The target is a VirD4 component of the type IV secretory pathway from Bacillota, possibly a single domain of it. Its site is a mostly helical surface of acidic and hydrophobic side chains.

Target sequence: MKYNPLAYIRSEKDILKLVNALILNTKGEGEKSSKDFWVKAERLYYCALIGYIWYEAPEEERNFITLLDLINASEAREDDEEYQSPVDILFQQLEEKDPDHFAVKQYRKFKMAAGVICSK

Starting nanobody: QVQLVETGGGLVQAGGSLRLSCAASGRTFSLYSMAWFRQAPGTEREFVALISRSGSTKYADSVKGRFVISRDNDKNMAYLQMNSLKSEDTAIYYCGASTIRYILLALFEEVYSYWGQGTQVTVSS

Predicted starting complex, target first:
Amino acid sequence: MKYNPLAYIRSEKDILKLVNALILNTKGEGEKSSKDFWVKAERLYYCALIGYIWYEAPEEERNFITLLDLINASEAREDDEEYQSPVDILFQQLEEKDPDHFAVKQYRKFKMAAGVICSK
Amino acid sequence: QVQLVETGGGLVQAGGSLRLSCAASGRTFSLYSMAWFRQAPGTEREFVALISRSGSTKYADSVKGRFVISRDNDKNMAYLQMNSLKSEDTAIYYCGASTIRYILLALFEEVYSYWGQGTQVTVSS
């Protein structure tokens, strides 16, 4: 059996637990006292992407490969503030269908937080 | 890296058919999702059809039922069979390749790292 932590998600709380584990792995054990809104923005981002996959992807695409694809497709263009990544467009389409969707709410909060960071 | 070359374009009467071919060279073709996009003068490049590395397909609504995408991994070829052609299908058709596995992302031109030079399709009435 391949490693697929998304297969163990049963609720939105499980998404939060998985995201916290992912953040620990990327920051190492020495950064347990996280920075305030940089870590919050990163948490929102991963919650949005994993929530999107868990709710919207077909069963065979509910895995980390899909997560990596979304991360790679979500790069902003620093020289074009009006650029919308493929991921931005996917989330806009989901929002039109379901504005109260868990992943949409996380992504909206992420974009608000990221806009504050970029405006500095 | 992979190089892509499109062939099969030309002038065709409305209602007619064409088959576009996309020949890939370089790396193993089977690792790529393949797509056709098209661009008419004064417009953005628009999605036409895709076929994933596993053979799953998606089509733009404007071509569903008329166009069929396929691939032949032994020959490193992707094909677009275009039937019941309309004047609105007139465009330069581009073949693209991507390692993206998630099929909904393969709808976006931004995920395609390799492109051919394009082949002109002109549909006369």

Numbering runs sequentially along each chain, not by an antibody scheme. All structures and changes in binding are computed, and none has been checked by measurement.

The starting binder engages through CDR3. Its I100 rests on target D69, which also hydrogen-bonds to the backbone of binder R101 and Y102. The Y102 ring lies among target Y52, A57, T66 and L70, while binder L105 and F108 cover a patch around target L90.

## Design 1

I100K with S113D is predicted to bind much more weakly than the start, which is retained. No reliable pose emerges. Binder I100 contacts target D69 whereas S113 has no steady partner, so the lysine is the likelier cause, despite its complementary charge.

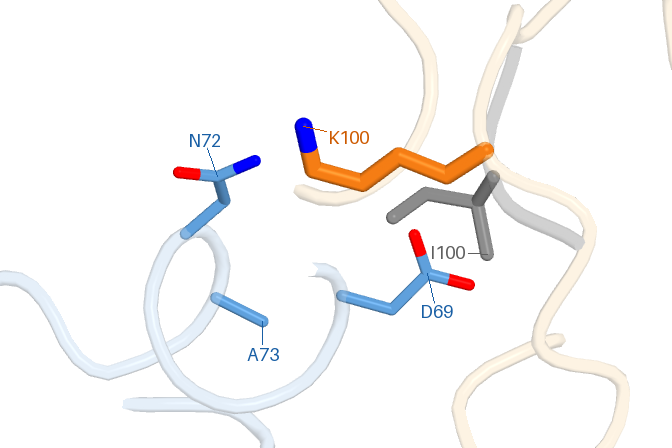
I100K, overlaid on the earlier pose, with the old side chain gray, the new one orange and target D69, N72 and A73 blue. In every panel, a dashed line is a polar contact in that particular model; the text follows the consensus of the predictions, so the two can differ.

## Design 2

S56R and R101Q together are predicted to strengthen binding, and both carry forward. In CDR2, the arginine forms a salt bridge with target E60 and touches P58, where serine had no steady contact. The glutamine keeps target I65 and the backbone bond to D69, and adds E61. Either substitution could supply the gain.

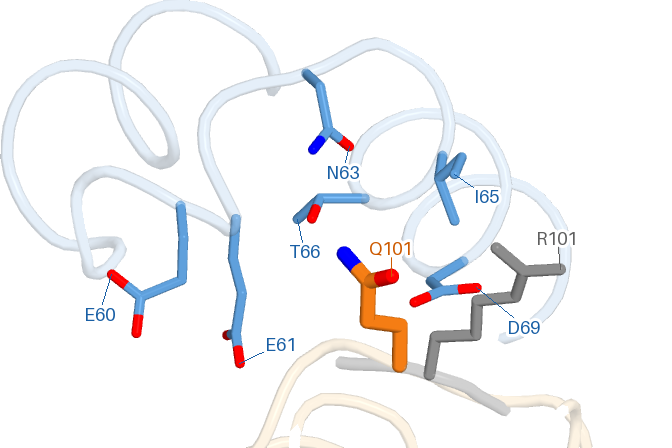
R101Q among target E61, N63, I65, T66 and D69.

## Design 3

With Y102F and S113D, the binder is predicted to bind much more tightly and becomes the best design so far. The ring stays against target Y52, A57 and T66 and adds L70, while binder I103 gains target P58 and binder L104 gains target Y52. Since D113 makes no steady contact, the likely benefit is removing a hydroxyl from a largely nonpolar pocket.

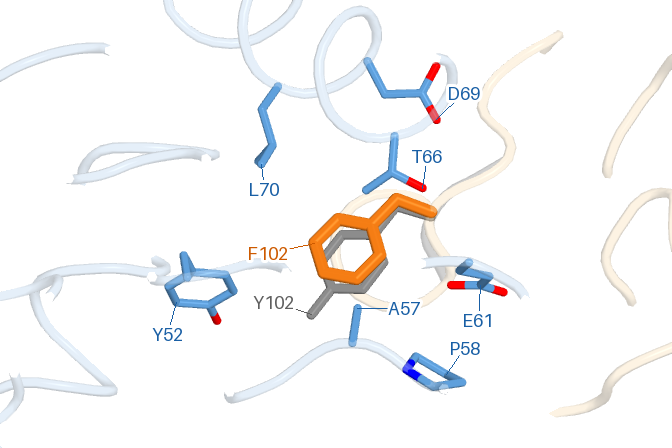
Y102F beside target Y52, A57, T66 and L70.

## Design 4

L104R plus E110G is predicted to weaken binding, so design 3 stands. The arginine keeps leucine's contacts with target Y52 and L90, hydrogen-bonds to Y52 and the E56 backbone, and forms a salt bridge with E56. However, glycine gives up target P86, and binder I103 loses target P58. These losses may outweigh the new bonds.

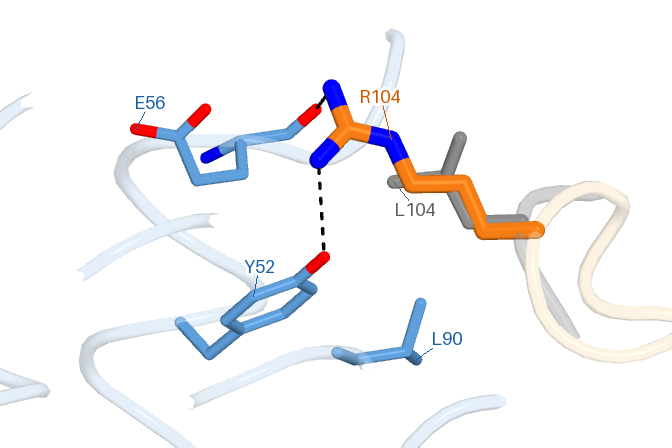
L104R with target Y52, E56 and L90.

## Design 5

I100S and I103L are predicted to weaken binding greatly and are dropped. Serine replaces packing against target D69 with a hydrogen bond. Leucine only grazes target E61, losing isoleucine's backbone bond to it and its contact with target P58. The beta-branched isoleucines may help hold the loop in shape.

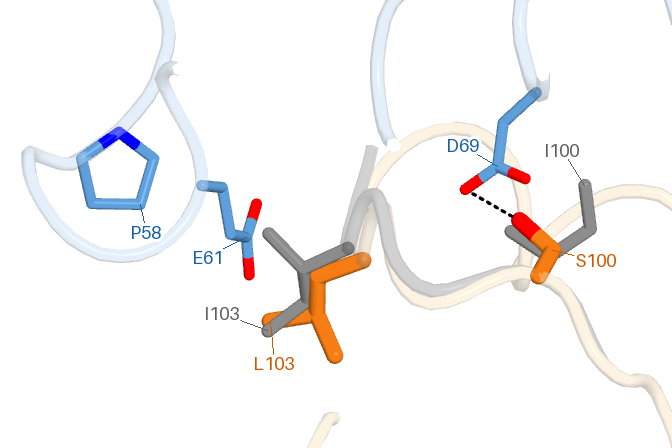
I103L and I100S near target P58, E61 and D69.

## Design 6

Combining Q101R, F102G and F108M gives much weaker predicted binding, and none is kept. Glycine retains the backbone bond to target D69 but loses all the ring's packing. Arginine lacks the hydrogen bonds that glutamine makes to target N63 and T66, while methionine touches the same residues as F108. The pose shifts, plausibly because the pocket is emptied.

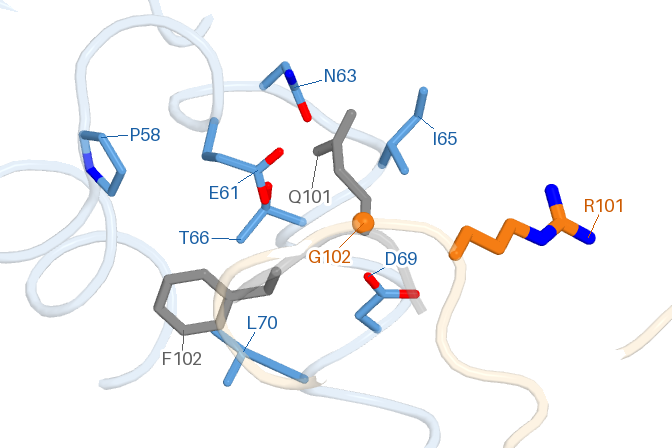
F102G and Q101R with target N63, I65, T66, D69 and L70.

## Design 7

The I103F, L105Q design is predicted to bind much more weakly and is set aside. It cannot be placed with confidence. Binder L105 had covered target D69, L70, A73 and L90, a mostly nonpolar surface that probably suits an amide poorly. A ring at binder position 103 might also disturb the backbone bond to target E61.

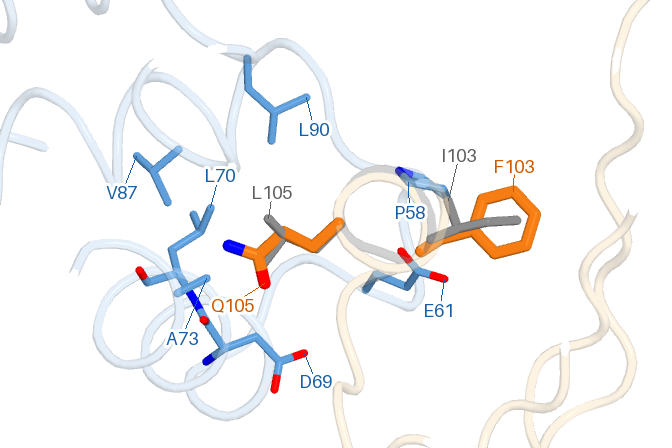
L105Q and I103F, overlaid on the earlier pose, near target P58, E61, L70, A73 and L90.

## Design 8

L104R, F108L and E110G together are predicted to strengthen binding, making this the best design so far. The arginine again bonds to target Y52 and E56, and leucine takes over phenylalanine's contacts with target P86, I89 and L90. Glycine only brushes P86, but binder V111 now reaches it. Binder R56 loses its salt bridge to target E60, and binder Q101 loses target E61 and N63.

Only F108L separates this from design 4, so it makes the difference in this background. The smaller side chain may let the loop settle better against the same patch.

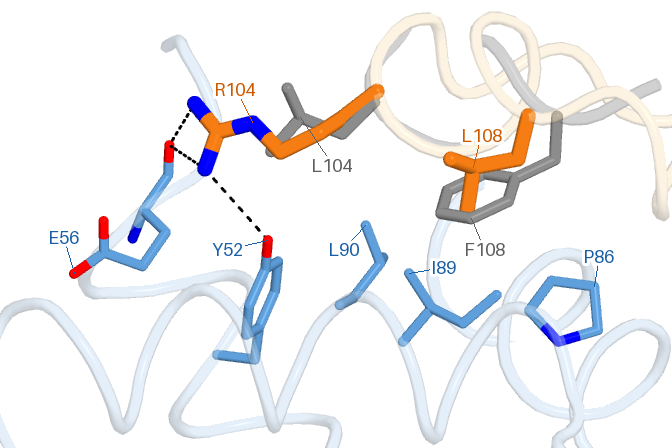
L104R and F108L against target Y52, E56, P86, I89 and L90.

## Design 9

R53I, I100A and R104Y are predicted to weaken binding sharply, leaving design 8 in place. There is no dependable pose to inspect. Binder R53 had only skimmed target I65, so likelier costs are the shortened side chain at target D69 and the loss of the charge paired with target E56.

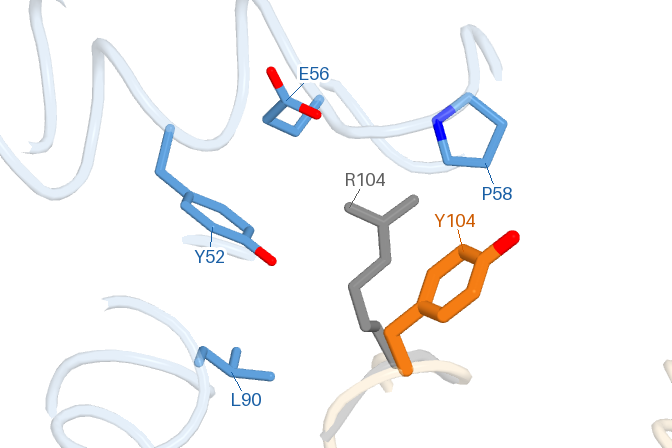
R104Y, overlaid on the earlier pose, beside target Y52, E56 and L90.

## Design 10

R53N with G110N leaves predicted binding about the same, and neither is adopted. Binder N53 loses the marginal contact with target I65. Binder N110 packs against target P86 and hydrogen-bonds to the target's Q84 backbone, and binder R56 regains its salt bridge to target E60. The contacts do not explain why these additions bring no gain.

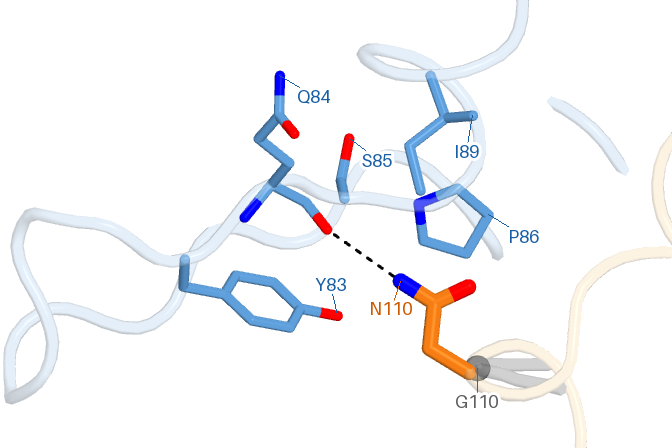
G110N near target Q84 and P86.

## Design 11

With I100V and F102G, the binder is predicted to bind much more weakly, so both are discarded. Valine still rests on target D69, but glycine loses the ring's packing and the backbone bond to D69. Binder R104 also loses its hydrogen bond to target Y52 and its contact with target L90, suggesting that the ring supports neighbouring interactions.

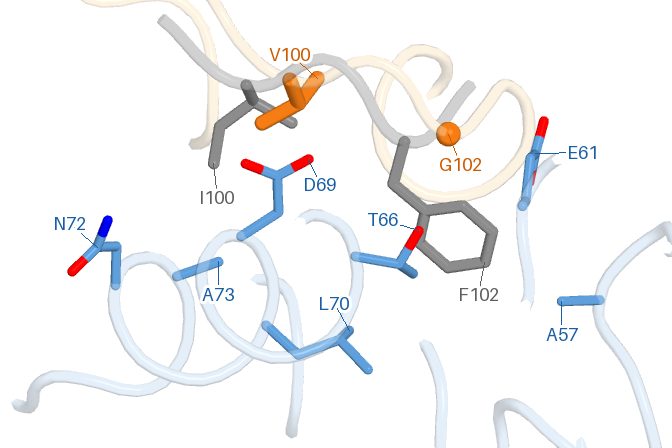
F102G and I100V with target A57, T66, D69 and L70.

## Design 12

I100Q and L108R are predicted to weaken binding greatly and are not kept. The model finds no convincing pose. Arginine would bring a charge onto the nonpolar target P86, I89 and L90, and glutamine would replace the compact isoleucine at target D69. Either could be responsible.

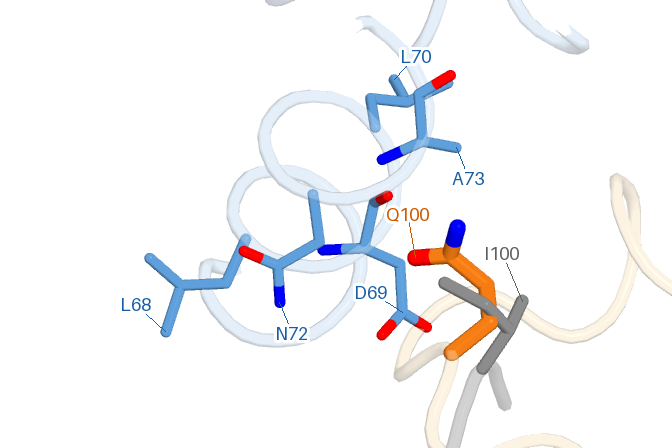
I100Q, overlaid on the earlier pose, near target D69, N72 and A73.

## Design 13

The combination of F102P, L105I and L108V is predicted to bind much more weakly, and design 8 stands. Its placement is uncertain. Proline removes the ring and the backbone NH, a possible donor to target D69. The two beta-branched replacements may also fit around target P86 and L90 less well than the leucines.

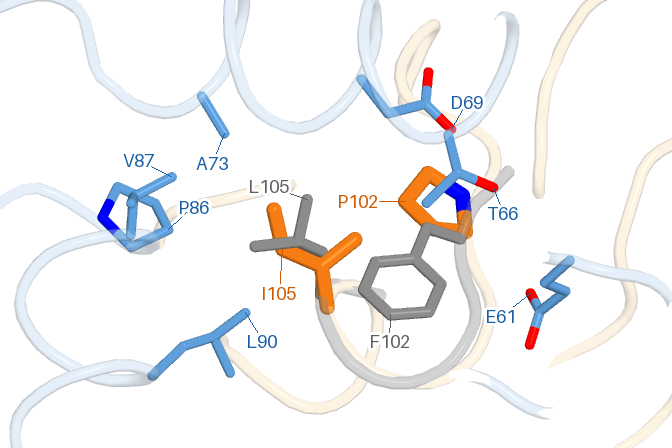
F102P and L105I, overlaid on the earlier pose, with target T66, D69, A73 and L90.

## Design 14

F102Y plus R104P is predicted to weaken binding greatly and is dropped. Tyrosine keeps most of the ring's contacts but loses target L70, mirroring design 3. Proline gives up arginine's bonds to target Y52 and E56 and hardly reaches L90. Binder I103 also loses its backbone bond to target E61, perhaps because proline constrains the loop.

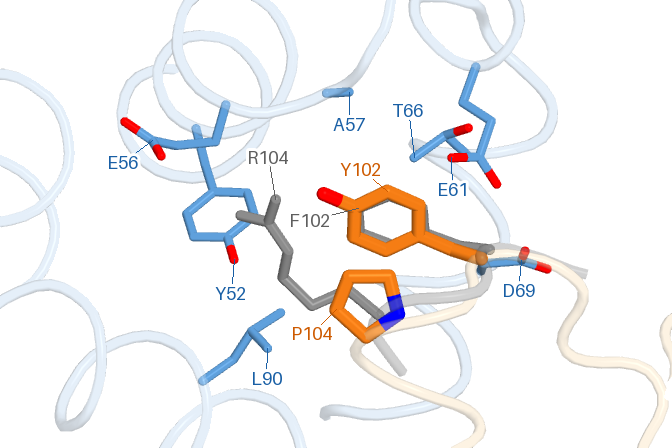
F102Y and R104P among target Y52, E56, E61, D69 and L90.

## Design 15

I100E, R104H and L105G yield much weaker predicted binding and are not retained. Without a trustworthy pose, chemistry suggests three causes: glutamate may repel target D69, histidine is a poor stand-in for arginine at target E56, and glycine cannot cover target L70, A73 and L90.

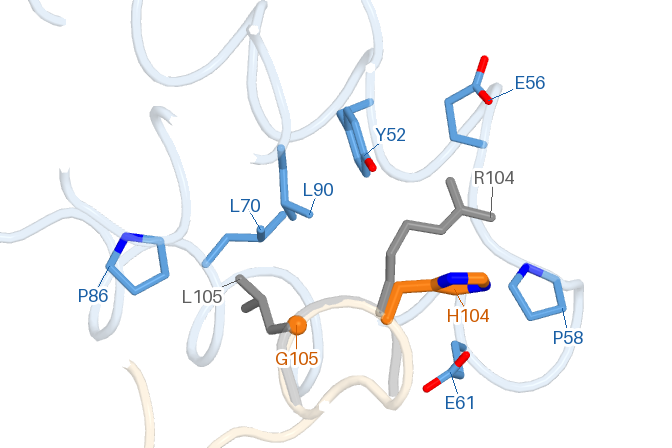
R104H and L105G, overlaid on the earlier pose, near target Y52, E56, L70 and L90.

## What the target wants

The best overall is design 8, which is predicted to bind much more tightly than the start and has a confidently modelled interface. It carries S56R, R101Q, Y102F, L104R, F108L, E110G and S113D.

Final sequence: QVQLVETGGGLVQAGGSLRLSCAASGRTFSLYSMAWFRQAPGTEREFVALISRSGRTKYADSVKGRFVISRDNDKNMAYLQMNSLKSEDTAIYYCGASTIQFIRLALLEGVYDYWGQGTQVTVSS

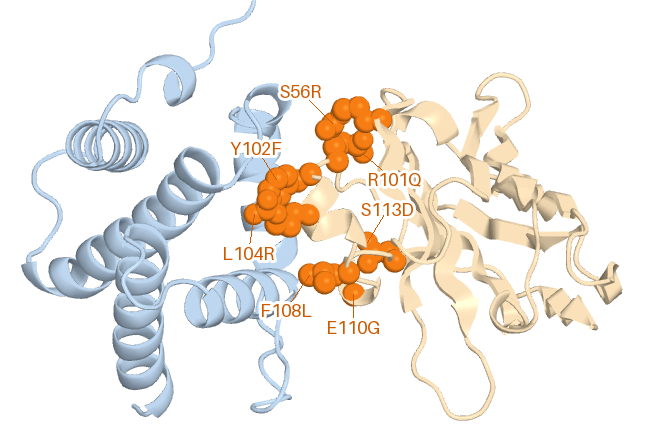
The final complex, with the target pale blue, the binder pale orange and side chains that differ from the start as orange spheres.

The predictions favor a hydrophobic CDR3 core. Binder position 102 suits phenylalanine, set among target Y52, A57, T66 and L70. Leucines at binder 105 and 108 cover the patch around target P86 and L90, with leucine preferred to phenylalanine at 108 in the one direct comparison. Isoleucines at binder 100 and 103 are worth keeping, along with the loop's backbone bonds to target D69 and E61.

Around that core, the favored design pairs binder R56 with target E61 and binder R104 with target E56, and has glutamine at 101. Extra polar bonds do not guarantee tighter predicted binding, as designs 4 and 10 show.

The predictions disfavor removing the ring at binder 102, placing proline at 102 or 104, and putting polar or charged side chains at 100, 105 or 108. Each was tried only alongside other substitutions, so these cautions are inferences.